A proline, each time followed by a phenylalanine, recurs across this site on the magnesium transporter MgtE intracellular domain-containing protein from the Terrabacteria group. The binder is a 120-residue nanobody, compared here through a ranked series of variants. Every structure and outcome is a computed prediction, and none has been tested in the lab.

Target sequence: MKYTDLLPFLDREELNKVVQEVMNGELKNVKLDALFPFLDRTTLNELVQHFIEKKDAKMLQRMLPFISRKSVELIYQSAEKGEIPNFEVEQCIPFLGSDQIKQIFRDLIQKESSETESDEDDQEDEEENE

Starting nanobody: EVQLVESGGGVVQPGGSLRLSCAASGFTVRYAVLYWYRQAAGIERELIASIWGAGYTAYVDSVKGRFTISRDNSENTMYLQMNSLRAEDTGLYYCAAHIRDRWGDLLDYWGQGTLVTVSS

Predicted starting complex, target first:
Amino acid sequence: MKYTDLLPFLDREELNKVVQEVMNGELKNVKLDALFPFLDRTTLNELVQHFIEKKDAKMLQRMLPFISRKSVELIYQSAEKGEIPNFEVEQCIPFLGSDQIKQIFRDLIQKESSETESDEDDQEDEEENE
Amino acid sequence: EVQLVESGGGVVQPGGSLRLSCAASGFTVRYAVLYWYRQAAGIERELIASIWGAGYTAYVDSVKGRFTISRDNSENTMYLQMNSLRAEDTGLYYCAAHIRDRWGDLLDYWGQGTLVTVSS
Repeated sequence: MKYTDLLPFLDREELNKVVQEVMNGELKNVKLDALFPFLDRTTLNELVQHFIEKKDAKMLQRMLPFISRKSVELIYQSAEKGEIPNFEVEQCIPFLGSDQIKQIFRDLIQKESSETESDEDDQEDEEENE
Repeated sequence: EVQLVESGGGVVQPGGSLRLSCAASGFTVRYAVLYWYRQAAGIERELIASIWGAGYTAYVDSVKGRFTISRDNSENTMYLQMNSLRAEDTGLYYCAAHIRDRWGDLLDYWGQGTLVTVSS
């Protein structure tokens, strides 16, 4: 019998204790992805912060379906700033809300507009067509 | 809207088999915790099997080796294969799911149930 066989029968307090012991380094090699669907919001939020701090891109990718839209946004912002090496920010998109997608879209358009308006040497002069 | 619709119940002789289905809509079964419960007359509803994550499963002792839970993510459907049925397996079988909302809170959803009767 594997310990994952017991997860649906455990209460939230037992699961939270295991997660705390993993974050503190007291337990190693725990299959956290098996626990994610059972964890409450508070514990998942702590894990998100923990894995951002550890720069664990793969674990954060696995967490995306199980966390709040606000936590997905936090991961996106941290990865966009380069704080999570090897994390692909587009992985967050399916798990964000429409207002968050709209804001990202506006930010990307604004960034491209500013880069196109820069005085880079390879920019063509479109004003010459008169 | 979230819906869980069970099917496949019926009357079967002891030692026989049935396959229950739970068609899900309004969420993706891959990311939920999915459950089969059963309820015999006069008894509290009991969890009998669960499937979640990368294919983790769990069963109560009374059904281990006889029942197999599975899911088909492409059809968004969960199944319960019930073999070697006994009279004590008679009851109303429910599929259930724990699904997260946009705030990260777990919500419980239940199907209507499908009746399994094991009798001669």

Numbering runs sequentially along each chain, with no antibody scheme. At the start, binder L47, S50, A58 and V60 cover the target's P8–F9 pair, binder V33 lies on P37–F38, and binder Y31 lies on P65–F66. Binder W52 spans the first two pairs, while binder Y56 rests on target T4 and A34. From CDR3, R100 hydrogen-bonds to the target backbone, R102 meets target R69, and D105 forms a salt bridge with target R41. Each trial applies its swaps to the incumbent, the best design so far.

Trial 1 is Y59N/R100M, and its predicted annotation is strongly affinity-reducing. In the incumbent, binder Y59 only grazes target F9, whereas R100 hydrogen-bonds to the backbone of target F36, P37, L39 and F66. The variant cannot be placed reliably, so its contacts are unknown. Methionine's inability to make those bonds is the likelier cause, though the swaps are not separated here. The starting design stays.

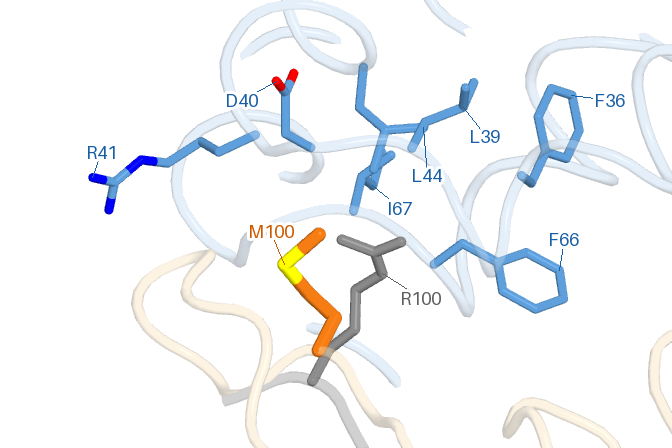
R100M among target F36, L39, R41 and F66, with the old side chain gray, the new one orange and target residues blue. These views use one predicted model apiece and draw its polar contacts as dashes; the description keeps to bonds found in a majority of the models.

In trial 2, the computed verdict on R102D is improved binding. Binder R102 lies against target R69 and shares a backbone-to-backbone hydrogen bond with it, bringing like charges together. Aspartate keeps the packing and the bond and adds a salt bridge. Turning repulsion into attraction plausibly explains the gain, and R102D joins the incumbent.

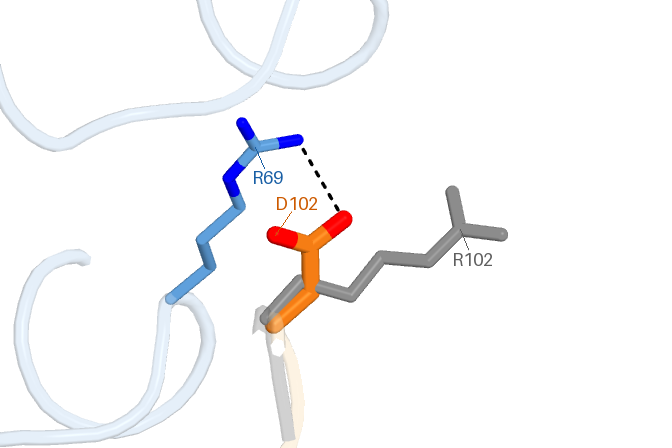
R102D beside target R69.

Adding S50R/Y59E to the binder in trial 3 should make binding far weaker. The small binder S50 sits against target P8, with Y59 at the margin of target F9, and no dependable pose emerges once both change. Arginine may be too long and too charged for this nonpolar patch, but the glutamate could contribute as well. Neither swap is kept.

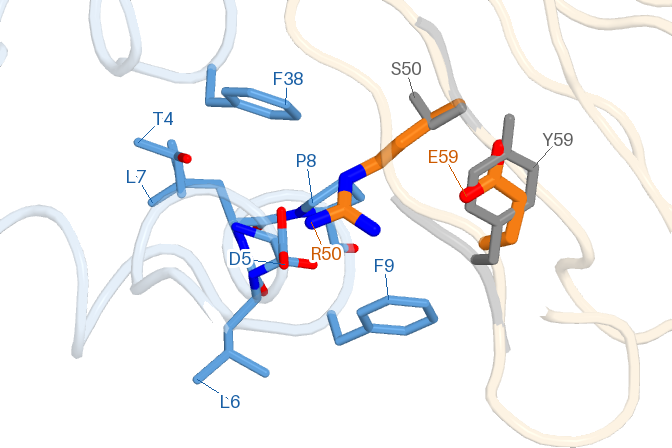
S50R/Y59E laid onto the incumbent's pose, near target D5, P8 and F9.

Model output for G104D in trial 4 is severely impaired binding to the target. Binder G104 makes only glancing contact with target R41 and S68, and the aspartate variant has no trustworthy placement. A nearby arginine does not guarantee that an acid will help: the loop may need glycine's flexibility or lack room for a side chain. Glycine stays.

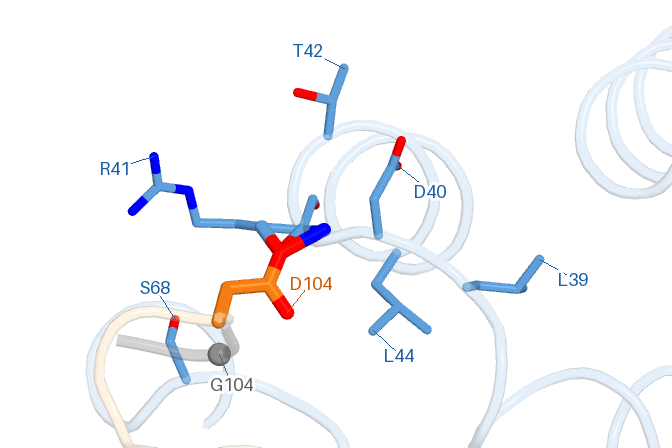
G104D near target D40, R41 and S68.

With A54E/H98E in trial 5, predicted binding improves greatly. Neither original binder residue has a steady target contact. Afterward, E98 forms a salt bridge with target R12, and binder Y35 gains a hydrogen bond to the same arginine. E54 ends up near the like charge of target D33. The contacts suggest that engaging R12 drives the gain, but neither swap is tested alone. Both enter the incumbent.

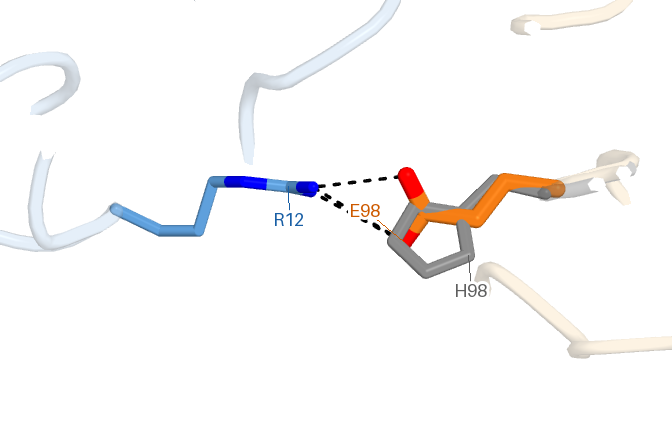
H98E beside target R12.

For W103N in trial 6, the model expects binding to hold about level. Tryptophan and asparagine both merely brush target R41 and S68, so the large ring appears to contribute little to the interface. The incumbent keeps W103.

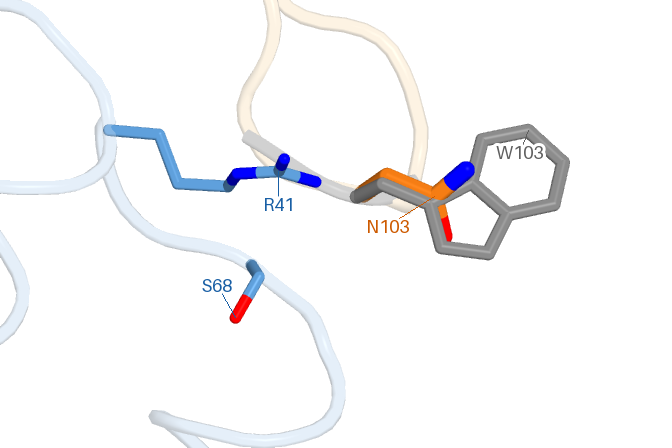
W103N near target R41 and S68.

Trial 7, W52M/Y56R, is annotated as sharply reducing predicted affinity. Binder W52 nestles against target L7, P8, P37 and F38 and hydrogen-bonds to the A34 backbone. Binder Y56 rests on target T4 and A34 and, in this incumbent, hydrogen-bonds to D33. The variant finds no convincing pose, probably because flexible chains replace broad rings poorly on this surface. Both swaps are dropped.

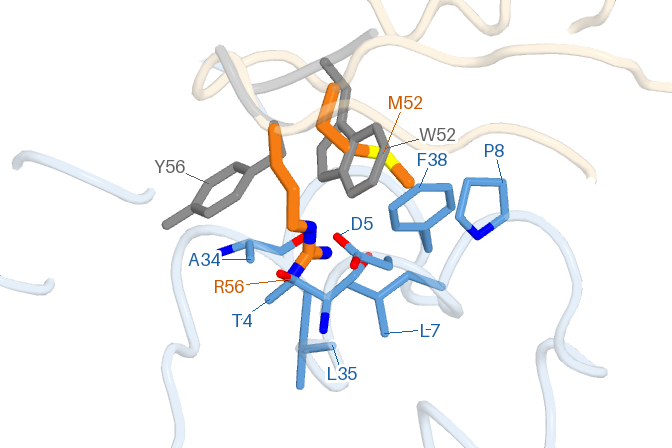
W52M/Y56R laid onto the incumbent's pose, near target T4, L7, P8, A34 and F38.

In trial 8, the modelled verdict on R100M alone is greatly reduced binding. Methionine still leans on target F66 but loses the hydrogen bonds to the backbone of F36, P37, L39 and F66. This isolates one swap from trial 1 and suggests that arginine's value lies in its polar tip, which can donate to exposed carbonyl oxygens. The binder keeps R100.

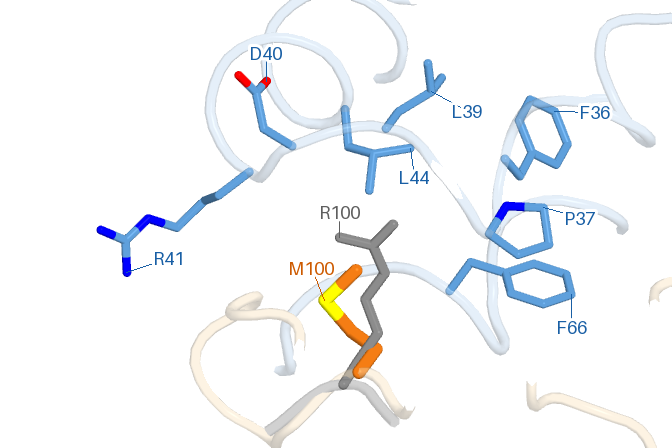
R100M among target F36, P37, L39 and F66.

Adding Y31L/Y56N in trial 9 should make binding much weaker. In the incumbent, Y31 lies on target P65 and F95, and Y56 engages target T4, D33 and A34. Neither replacement holds a steady contact. Binder W52 also loses its contact with target L7 and its bond to A34, and binder Y35 loses its bond to target R12. The swapped tyrosines may therefore help seat the wider interface, and both are retained.

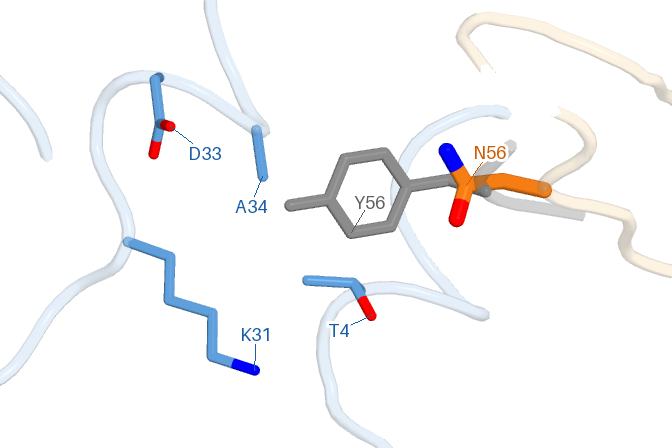
Y56N near target T4, K31, D33 and A34.

Model output for Y56L/D105G in trial 10 is heavily impaired binding. Leucine still reaches target A34 but gives up T4 and the hydrogen bond to D33, while glycine forfeits the salt bridge with target R41. New packing of binder W52 on target T4 and binder V60 on target F9 apparently fails to compensate. Either swap could dominate, and the incumbent stands.

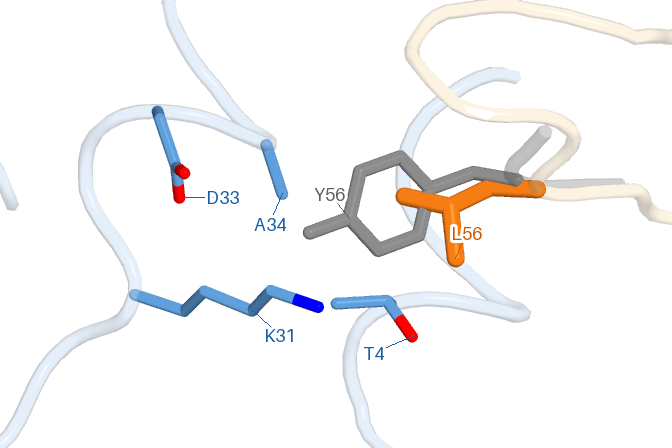
Y56L near target T4, K31, D33 and A34.

With S50V in trial 11, predicted binding weakens. Valine touches target P8 just as serine does, but its neighbours change: binder L47 comes off P8, and binder A58 picks up target F9. The branched side chain may crowd a closely fitted patch, offsetting any benefit from being more hydrophobic. Serine stays.

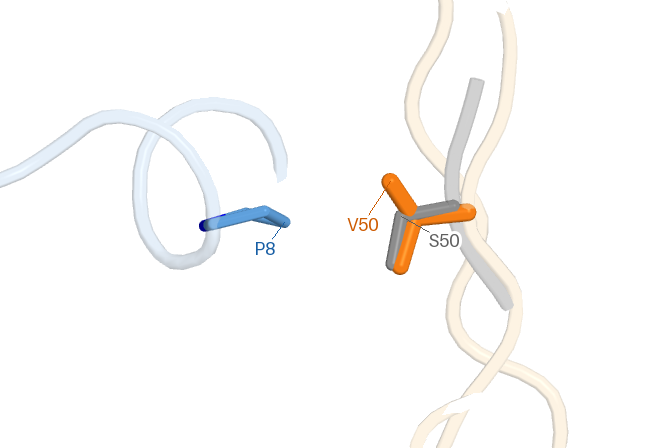
S50V beside target P8.

For L106P in trial 12, the model expects binding to rise. Binder L106 only skims target R12, P37, F38 and L39, and proline makes no lasting contact. Binder Y56 gains packing on target D33, while binder R100 loses its bonds to the target F36 and F66 backbone. These contacts do not explain the gain, although proline might stiffen CDR3 in a useful shape. L106P is carried forward.

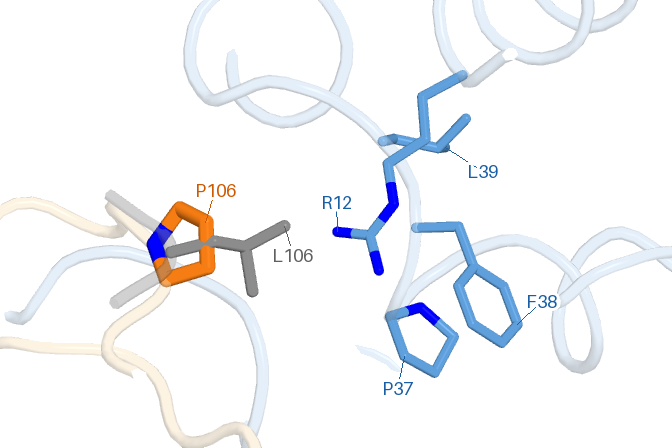
L106P near target R12, P37, F38 and L39.

Trial 13 is S50F/R100W, and its predicted annotation is affinity-reducing. Binder F50 covers target P8 and F9, and W100 lies on target P37 and F66 but lacks arginine's bonds to the P37 and L39 backbone. Binder V33, Y35 and L47 lose their contacts with target F38, R12 and P8, respectively. The added rings seem to gain local packing at the expense of the surrounding fit, and neither is kept.

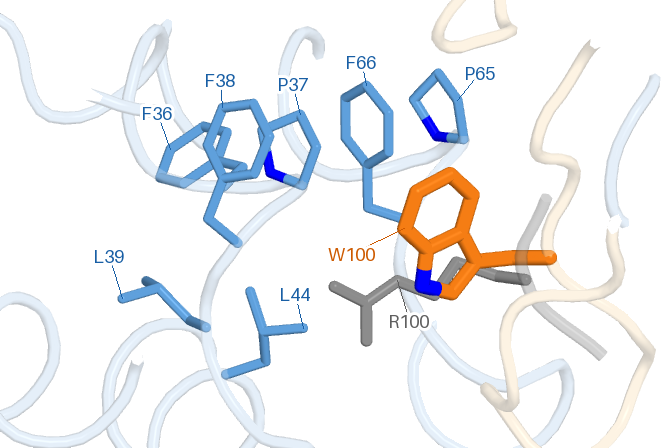
R100W among target P37, L39, P65 and F66.

In trial 14, the computed verdict on A58V/D102Y is much reduced binding. Binder Y102 keeps the backbone bond and packing with target R69 but loses the salt bridge. V58 adds target F9 to alanine's contacts with D5 and P8. Elsewhere, binder S50 comes off target P8, binder Y56 comes off target T4, and target R12 loses its bond to binder Y35 and lies near the like charge of binder R100. Lost charge pairing and crowding may both contribute, and the incumbent stands.

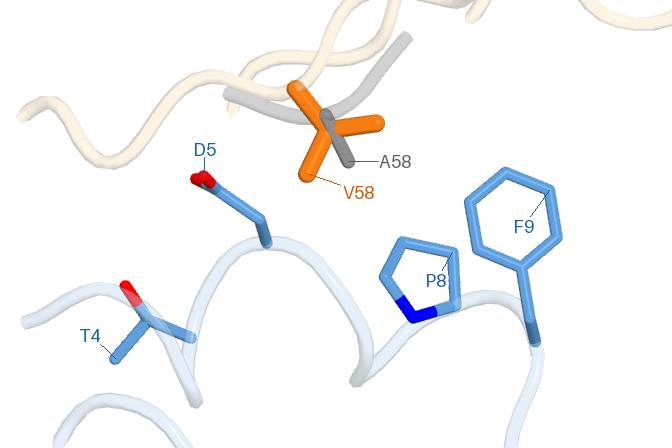
A58V near target T4, D5, P8 and F9.

Adding A58S/W103D in trial 15 should make binding weaker. Binder S58 keeps alanine's packing and adds a hydrogen bond to the target D5 backbone, while D103, like tryptophan, hardly reaches target R41 and S68. However, binder L47 and S50 both leave target P8, and target R12 again loses binder Y35 and sits near binder R100. The new bond seems too little to offset these changes, so neither swap is adopted.

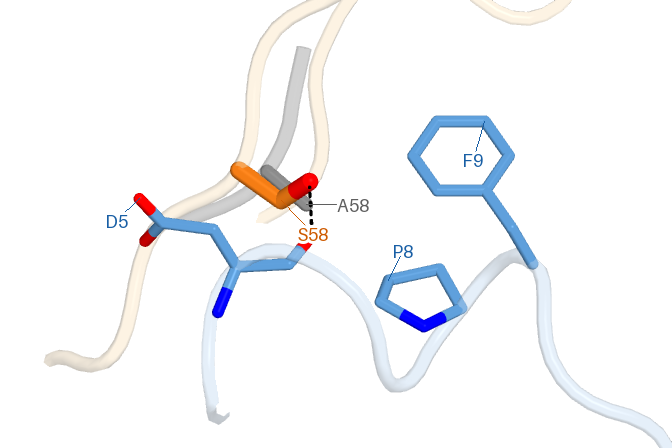
A58S near target D5, P8 and F9.

Model output for R100L/G104W in trial 16 is drastically impaired binding. Leucine cannot reproduce the bonds from binder R100 to the target P37 and L39 backbone. Tryptophan adds bulk where binder G104 just skirts target R41, F66, I67 and S68. No reliable pose results, which fits the losses seen when each position is changed alone. The incumbent is unchanged.

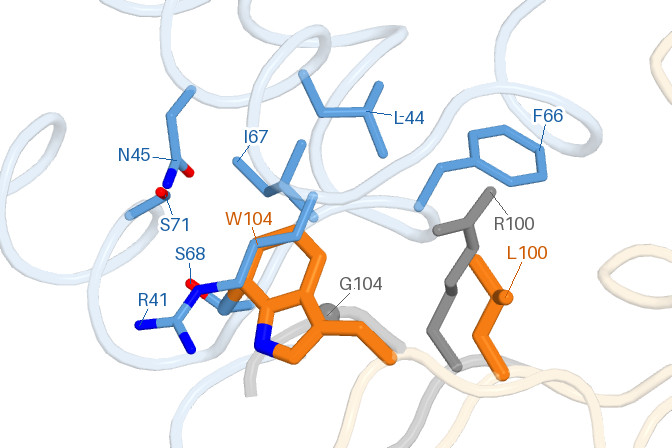
R100L/G104W near target R41, L44, F66, I67 and S68.

With W103D alone in trial 17, predicted binding holds roughly steady. Both side chains stay at the fringe of target R41 and S68, and the acid forms no salt bridge. This points to A58S, alone or through the combination, as the source of the loss in trial 15. The incumbent keeps W103.

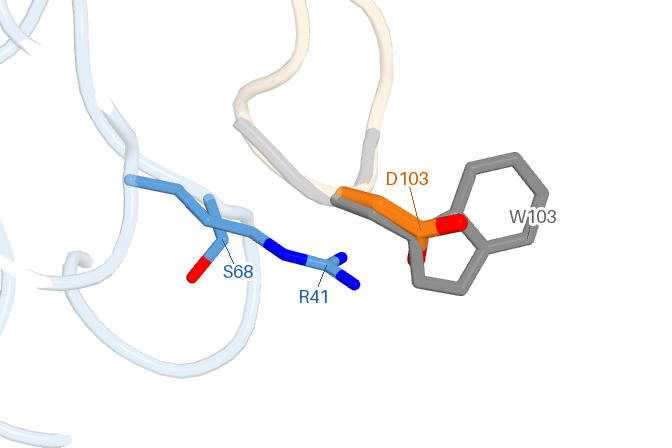
W103D near target R41 and S68.

For Y35L/Y56N in trial 18, the model expects binding to fall steeply. Binder L35 has no hydroxyl for target R12 and makes no steady contact. N56 trades tyrosine's packing and its bond to target D33 for faint contact with T4, K31 and A34. Binder R100 regains a bond to the target F36 backbone but lies near the like charge of target R12. Losing either tyrosine could explain the fall, and both stay.

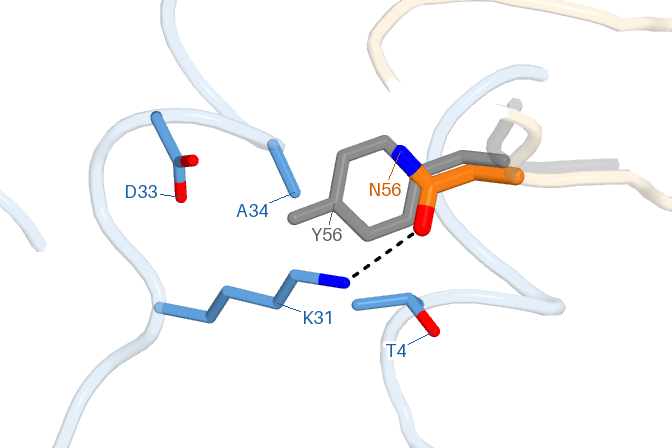
Y56N near target T4, K31, D33 and A34.

The best design overall is the incumbent from trial 12, carrying A54E/H98E/R102D/L106P. It is predicted to bind far better than the start, and its interface is modelled with confidence.

Final nanobody: EVQLVESGGGVVQPGGSLRLSCAASGFTVRYAVLYWYRQAAGIERELIASIWGEGYTAYVDSVKGRFTISRDNSENTMYLQMNSLRAEDTGLYYCAAEIRDDWGDPLDYWGQGTLVTVSS

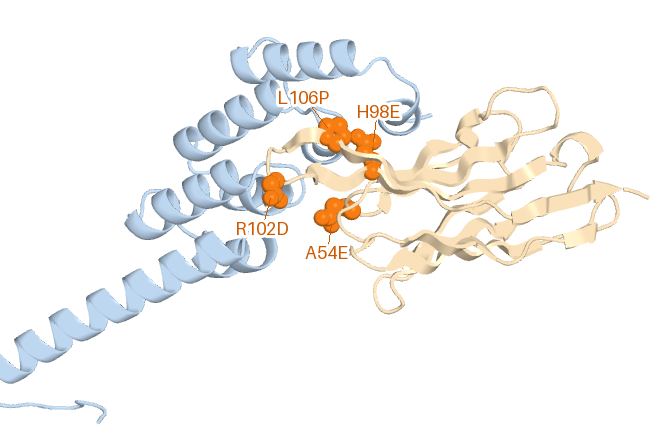
The whole final complex, with the target pale blue, the binder pale orange and the side chains of A54E/H98E/R102D/L106P as orange spheres.

Against this target, the predictions favor aromatic cover for the proline-rich surface and acidic partners for the arginines around it. Binder Y31, W52 and Y56 supply the rings, supported by nonpolar V33, L47 and V60. Binder E98, D102 and D105 pair with target R12, R69 and R41, respectively, and binder Y35 adds a hydrogen bond to R12. Of those acids, only D102 is tested in isolation, and E54 is carried along without evidence of its own benefit. CDR3 also does best with arginine at 100 to bond to the target backbone, glycine at 104 and proline at 106, while position 103 tolerates asparagine or aspartate.

The predictions disfavor a positive charge facing target R69, a hydrophobic replacement for binder R100, and the loss of the interface aromatics. They also argue against enlarging binder S50 or A58 beside target P8, where the small side chains appear to let their neighbours settle onto the target.